Client: How does a binder cover a surface where greasy, polar and charged side chains lie side by side? That is the problem on the strands and loops of my target, a DUF3168 domain-containing protein from Thermoactinomycetaceae.

The target: MINIKPIVYQALGNNQALISIVGDRIDYLKSSSNDLPRITFFEVNNVDGDYVDDQAQSGRVSVQVSIWCGDATHLTPIIQEVNNTMKEIGFYRTSSVDLYENDTQIYHKALRYSAKFNL

My starting minibinder, 67 residues long: NIDGLSKPEIASIALANYEEVAERFRAGRGKPSPKTLERIIEYLEVAIKVSSKFREFRREIEKIRAA

Computed backbone of the complex, before any changes:
């Protein structure tokens, strides 16, 4: 199967406009620091890959990219560059959810992407 | 549970798993195992402490588990 982690990590890290905003704060699954803005990503289809209708071997992959940001006015350019990058590597966005963390006063934008790769 | 993940990170995972399960179930494409659904509910219970929006998501997953 295709290993999505290095593909997404390298693509996001190669977007100069994105890294000018988030720096090196792009991590798989778990953030390395609490500094903002920051991005995490992970593969979604690890829930249970042998669903009856789930064609895990069909090459469909789902990835969530989460953006954490203390200033909502910074979200739009980060979202744009993430979406541009994910589109370039063959993903299309399937959902977008806004969350606000009351405890920390942090905006969280969760972007979900899907792609088909050859089997 | 999940070692080393913060509540926001658990909420992020809970959201992604909720959306995947709910979309597939609404499409008639089945559901994951009861053990996997129970794990997702546990994540959602943590996520509710981050945002009350996750209460609705937990209820939907519970309905799917029972279906």
């Amino acid at each position: 199967m295709i290993n999505i982690k290095p593909i997404v990590y390298q693509a996001l890290g190669n977007n100069q406009a994105l890294i000018s905003i988030v720096g090196d704060r792009i991590d798989y699954l778990k953030s390395s620091s609490n500094d903002l803005p920051r991005i995490t990503f992970f593969e979604v289809n690890n829930v249970d890959g042998d669903y009856v209708d789930d064609q895990a071997q069909s090459g469909r992959v789902s990835v969530q990219v989460s953006i954490w940001c203390g200033d909502a006015t910074h979200l739009t350019p980060i979202i744009q560059e993430v979406n541009n990058t994910m589109k370039e590597i063959g993903f299309y966005r399937t959902s977008s959810v806004d969350l606000y963390e009351n405890d920390t006063q942090i905006y969280h934008k969760a972007l979900r992407y899907s792609a088909k790769f050859n089997l | 549970n999940i070692d080393g993940l913060s509540k926001p990170e658990i909420a992020s995972i809970a959201l992604a798993n909720y959306e995947e399960v709910a979309e597939r179930f609404r499409a008639g494409r089945g559901k994951p195992s009861p053990k996997t659904l129970e794990r997702i509910i546990e994540y959602l219970e943590v996520a509710i402490k981050v945002s009350s929006k996750f209460r609705e998501f937990r209820r939907e997953i519970e309905k799917i588990r029972a279906a």

Consultant: It has to bury the hydrocarbon while offering partners to polar groups that lose their water. Binding has not been measured, so every structure and outcome here is a computed prediction. Each mutant is compared with the baseline, the best design so far.

Client: Binder P32, in a loop, rests against target V47, D48 and Y51. What does P32->E do?

Consultant: It ranks worse, and no reliable bound arrangement emerges. Glutamate may be repelled by target D48, or the loop may miss proline's stiffness.

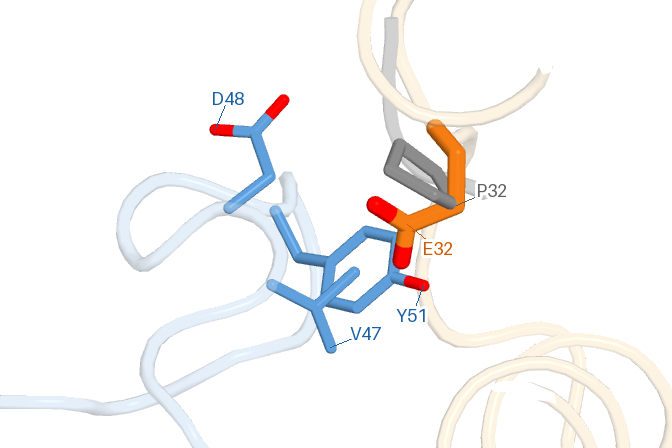
P32->E overlaid on the earlier pose near target V47, D48 and Y51, with the old side chain gray, the new one orange and target residues blue. In every panel, a dashed line is a polar contact in that particular model; the text counts only contacts that most of the models share.

Client: In binder helix 1, E9 hydrogen-bonds to target S31's backbone, while E20 touches target V44 and pairs with R60 and R112. What about E9->D/E20->T?

Consultant: Predicted affinity is lower, and the binder's placement is uncertain. Aspartate has less reach and threonine has no charge, so either replacement could be responsible.

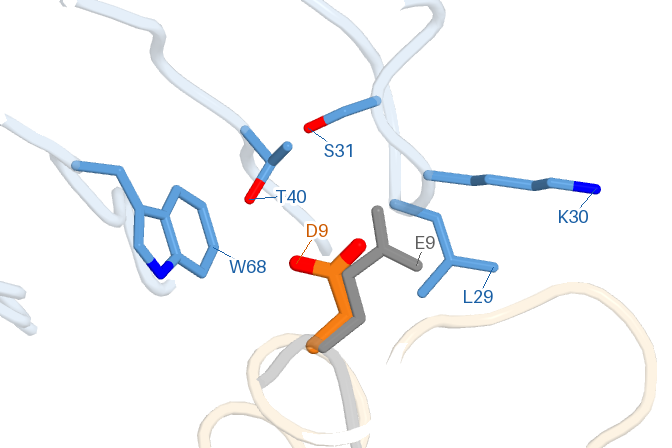
E9->D overlaid on the earlier pose near target L29, K30 and S31.

Client: Further along that helix, R24 contacts target Y51 and forms a salt bridge with D54, but sits near the target's positive R60. And R24->D?

Consultant: This is a poorer predicted binder, with no dependable pose. Reversing the charge probably turns attraction to target D54 into repulsion.

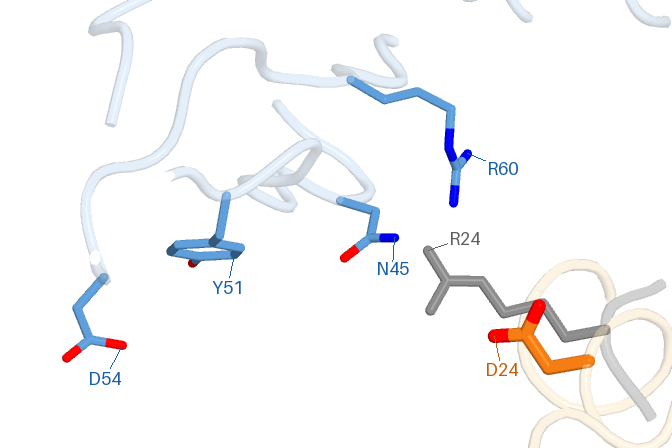
R24->D beside target Y51, D54 and R60.

Client: Binder L15, also in helix 1, leans on target V97. How does L15->I fare?

Consultant: It ranks better and becomes the baseline. Isoleucine keeps target V97 and adds L99 and A110, while binder K53 also settles against L99. Moving the branch closer to the backbone seems to suit this hydrophobic stretch of sheet.

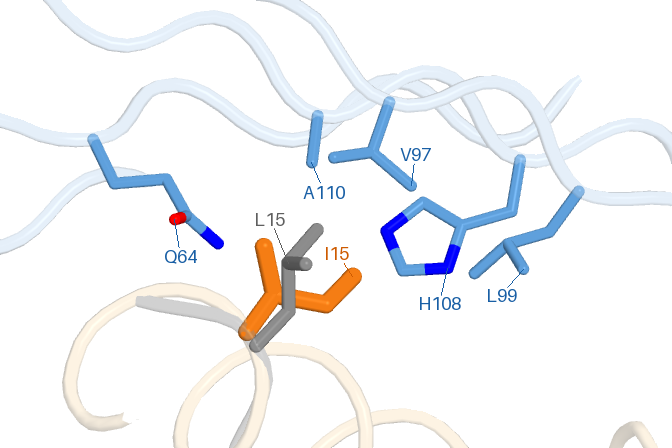
L15->I among target V97, L99 and A110.

Client: Binder loop residue L5 lies against target K30, and binder R24 still holds target Y51 and D54. What happens with L5->M/R24->Q?

Consultant: Predicted affinity is much lower, with no convincing placement. Neutral glutamine cannot keep the salt bridge, a plausible cause, though methionine may contribute.

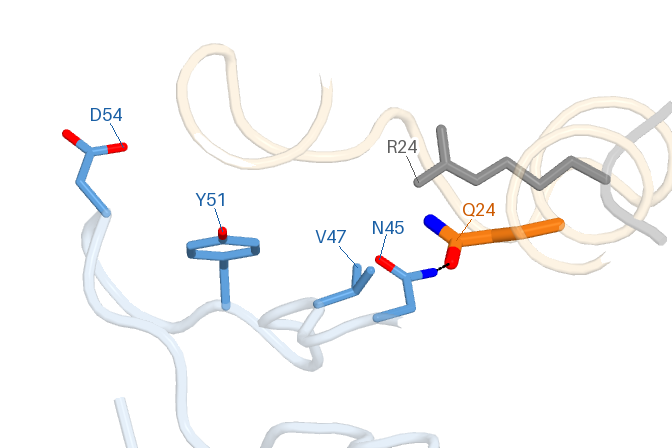
R24->Q near target N45, Y51 and D54.

Client: In binder helix 1, P8 sits against target W68 and E101, and N17 grazes target V47. What of P8->E/N17->Q?

Consultant: The mutant ranks worse. The binder shifts: E8 only brushes target W68, Q17 hydrogen-bonds to target V44's backbone, and the backbone hydrogen bonds from binder G4 and S12 to target K30 and Q64 disappear. An acid near target E101 may be unwelcome, but the two effects cannot be separated.

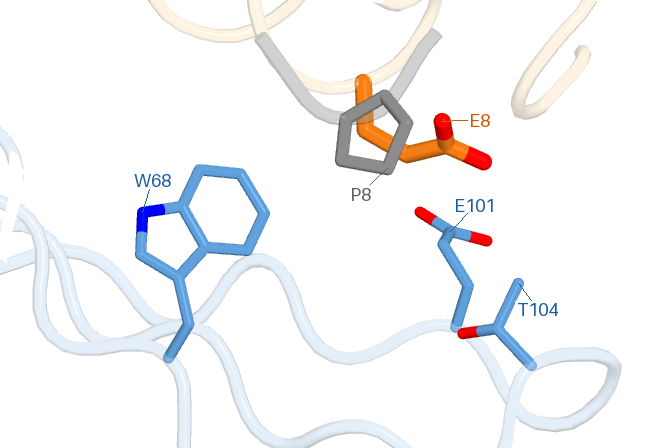
P8->E beside target W68 and E101.

Client: Binder S12, a turn along from P8, hydrogen-bonds to target Q64 and S66 and also touches W68. Suppose we take P8->S/S12->D?

Consultant: Predicted affinity is higher, and both replacements join the baseline. Binder S8 hydrogen-bonds to target W68 and E101, while D12 keeps serine's partners and adds target H108. Binder I13 loses target L29. Short polar side chains appear to fit this patch, although neither earns the credit alone.

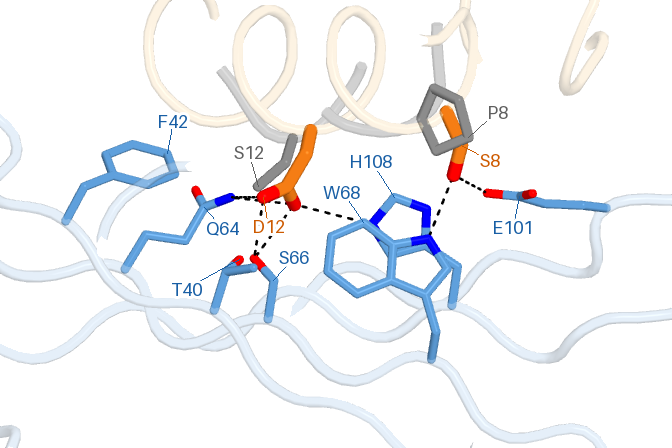
P8->S/S12->D with target Q64, S66, W68, E101 and H108.

Client: Binder L5 now only skims target K30, and binder E20 pairs with target R112. How about L5->P/E20->Y?

Consultant: It is a far poorer predicted binder, without a trustworthy pose. Tyrosine gives up the charge pairing, and proline may distort the loop. Either could matter.

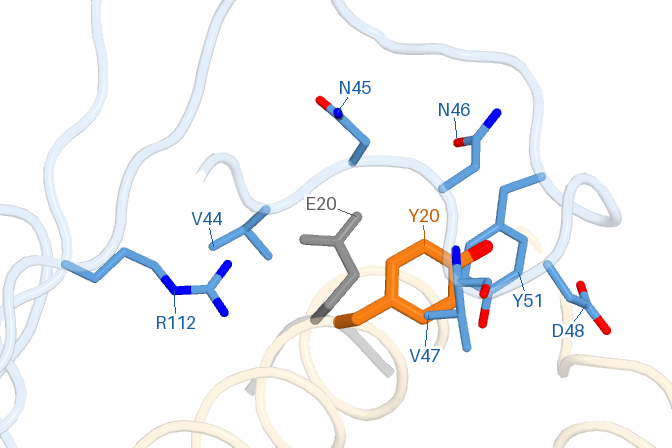
E20->Y overlaid on the earlier pose near target V44, V47, Y51 and R112.

Client: Binder N17 still grazes target V47, and F57, in binder helix 3, covers target V97. What follows from N17->A/F57->L?

Consultant: That one ranks worse. A17 remains marginal and L57 has no lasting contact. Binder E23 gains a salt bridge to target R112, but binder S33 and T36 lose contacts with target D48 and V47. Leucine may be too short to stand in for the ring, though the alanine could also count.

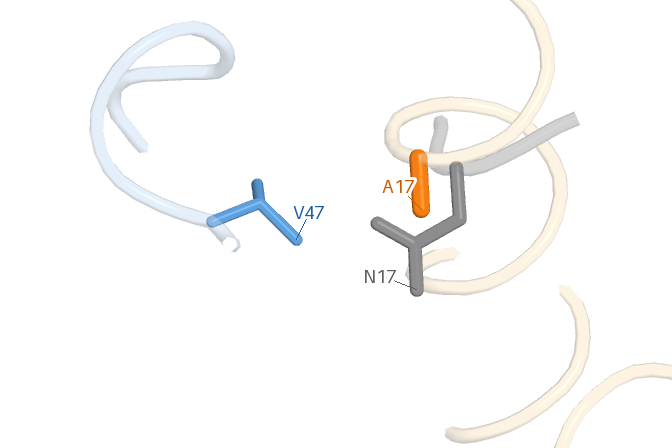
N17->A beside target V47.

Client: E19, in binder helix 1, hydrogen-bonds to target S95 and forms a salt bridge with R112. What does E19->Y give?

Consultant: Much lower predicted affinity, and no clear docking position. A bulky neutral ring is probably a poor substitute for a carboxylate that serves both a hydroxyl and an arginine.

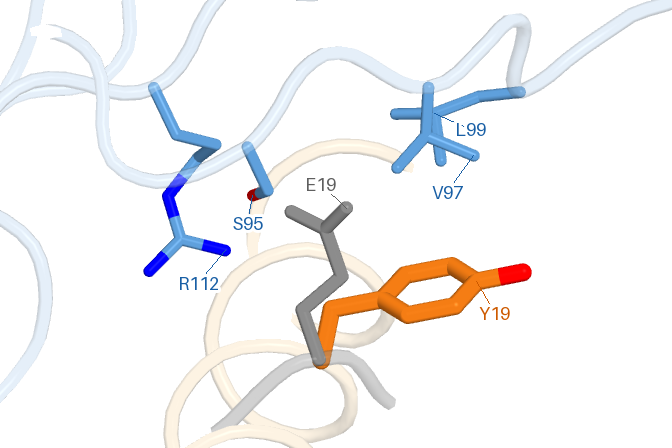
E19->Y near target S95, V97 and R112.

Client: Binder L5 and N17 make only glancing contact with target K30 and V47, respectively. And L5->F/N17->Q?

Consultant: This is a better predicted binder, so both are carried forward. F5 lies against target L29 and K30, Q17 just brushes target D48, and binder T36 leaves target V47. The ring's broader nonpolar surface is a plausible explanation, but no mutant isolates it.

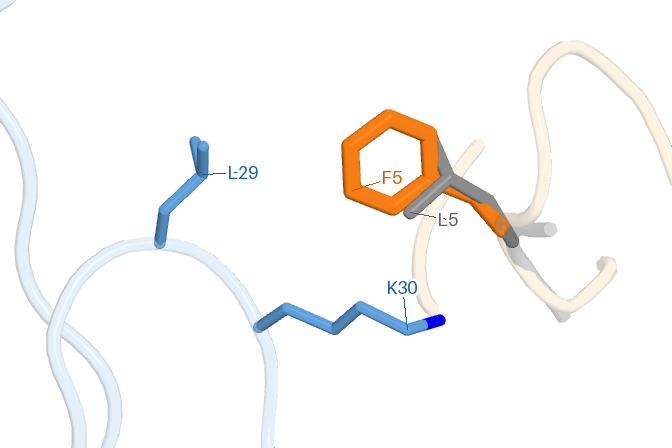
L5->F beside target L29 and K30.

Client: Neither binder I2, in the opening loop, nor R26, in helix 1, touches the target consistently. What about I2->L/R26->K?

Consultant: It ranks about the same, and the baseline stands. The new side chains find no regular partners either, as one might expect for mild changes outside the interface.

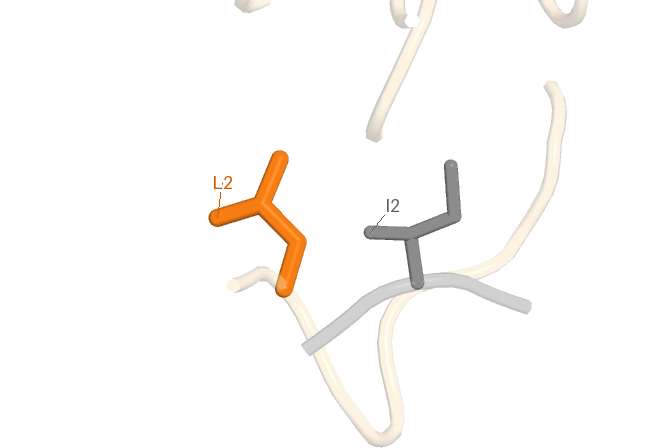
I2->L with the old binder overlaid on the new pose and no target residue near enough to draw.

Client: Binder S8 hydrogen-bonds to target W68 and E101, and binder F57 rests on target V97. Where does S8->W/F57->Y land?

Consultant: It ranks far worse. W8 contacts target L99 and E101 and hydrogen-bonds to D103, but serine's bonds are gone, and Y57 scarcely reaches target V97. The new contacts apparently fail to repay what is lost at one or both positions.

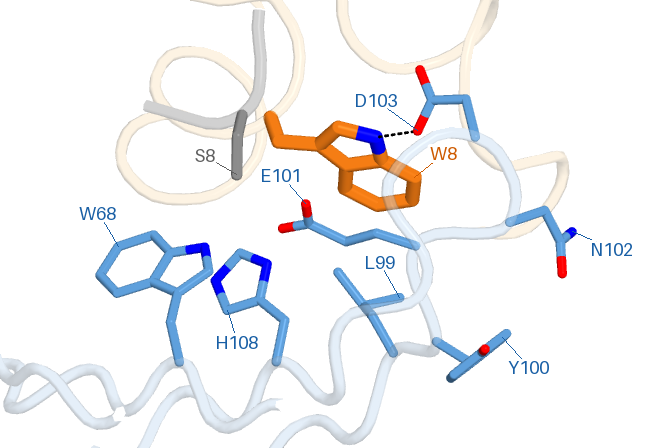
S8->W among target W68, L99, E101 and D103.

Client: E23, in binder helix 1, forms a salt bridge with target R112. What is the effect of E23->Y?

Consultant: The mutant is a much poorer predicted binder, and its pose is unresolved. As at binder position 19, the likely cost is removing an acid from beside that arginine.

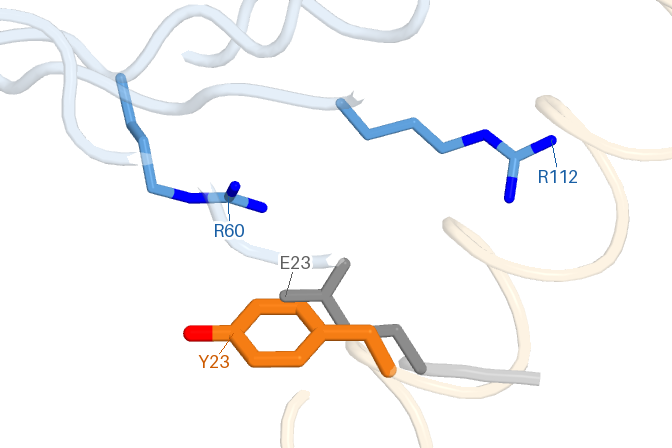
E23->Y near target R60 and R112.

Client: Binder E9 now pairs with target K30. How does E9->H compare?

Consultant: Predicted affinity is far lower. Histidine touches the lysine without a salt bridge, and binder F5 loses target L29 and K30, although binder T36 regains target V47. The charge pair may help hold the neighbouring ring in place.

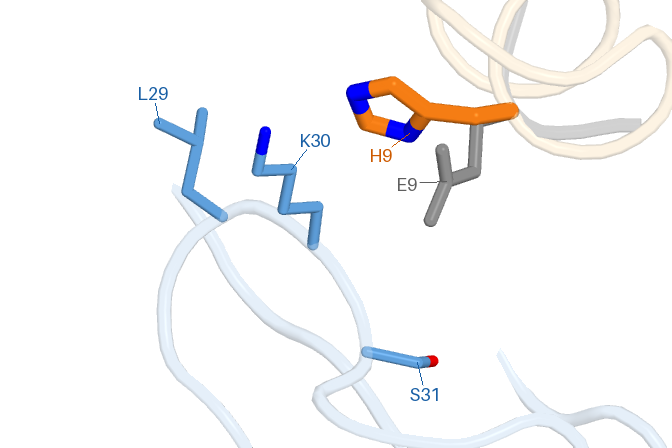
E9->H beside target L29, K30 and S31.

Client: In binder helix 1, A16 nestles against target F42 and V44, with a backbone hydrogen bond to Q64, and V21 touches target V47. What about A16->L/V21->I?

Consultant: It ranks much worse. L16 keeps alanine's partners and adds a backbone hydrogen bond to target R112, while I21 only skims target Y51. Binder E19 loses its salt bridge to R112. Extra bulk at either position may disturb how the helix sits.

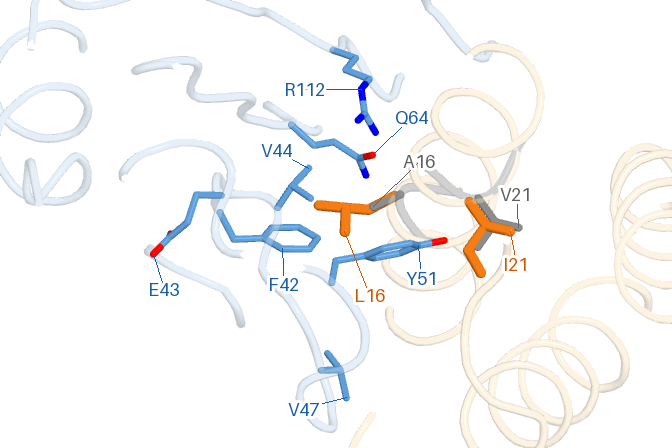
A16->L/V21->I with target F42, V44, V47, Y51, Q64 and R112.

Client: Binder loop residue G4 hydrogen-bonds through its backbone to target K30, and F54, in binder helix 3, meets target L99. And G4->W/F54->L?

Consultant: A far poorer predicted binder results. W4 has no stable contact, L54 still meets target L99, and the bridge from binder E19 to target R112 is lost. The loop may need glycine's flexibility, but the local contacts do not explain that distant loss.

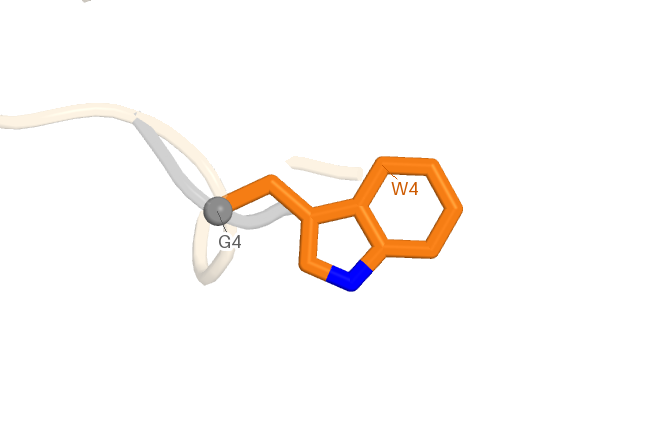
G4->W, with no target residue close enough to show.

Client: R65, in binder helix 3, has no persistent target contact. What does R65->K do?

Consultant: Predicted affinity is essentially unchanged, so the baseline stays. Lysine makes no lasting contact either. Binder E20 picks up target V44, without evident benefit.

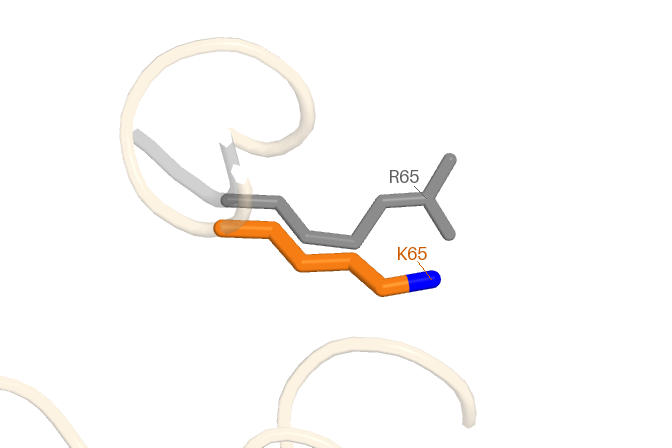
R65->K, with no target residue in drawing range.

Client: Which design comes out best overall?

Consultant: The one carrying L5->F/P8->S/S12->D/L15->I/N17->Q. It ranks far better than the start, and its interface is predicted with confidence.

Its sequence: NIDGFSKSEIADIAIAQYEEVAERFRAGRGKPSPKTLERIIEYLEVAIKVSSKFREFRREIEKIRAA

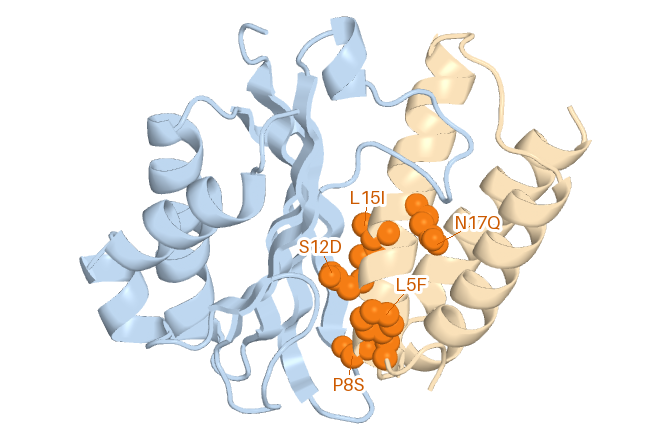
The whole final complex, with the target pale blue, the binder pale orange and side chains that differ from the start as orange spheres.

Client: So what does this target want from a binder?

Consultant: The predictions favor a helix 1 that matches the surface patch by patch. Short polar side chains at binder positions 8 and 12 together serve target W68, E101, Q64, S66 and H108. Isoleucine at 15 fits target V97 and A110, and a small alanine at 16 sits over target F42 and V44.

They also favor complementary charges: binder E9 for target K30, binder E19, E20 and E23 around target R112, and binder R24 for target D54. At the edges, the preferred design has G4 and an aromatic F5 by target K30, P32 by target Y51, and F54 and F57 on target L99 and V97.

Avoid trading those acids for rings, reversing the charge at binder position 24, or putting an acid at 32. Added bulk at 4, 8 or 16 also looks unfavorable, though that evidence comes from paired replacements. Mild changes away from the interface bring no predicted gain.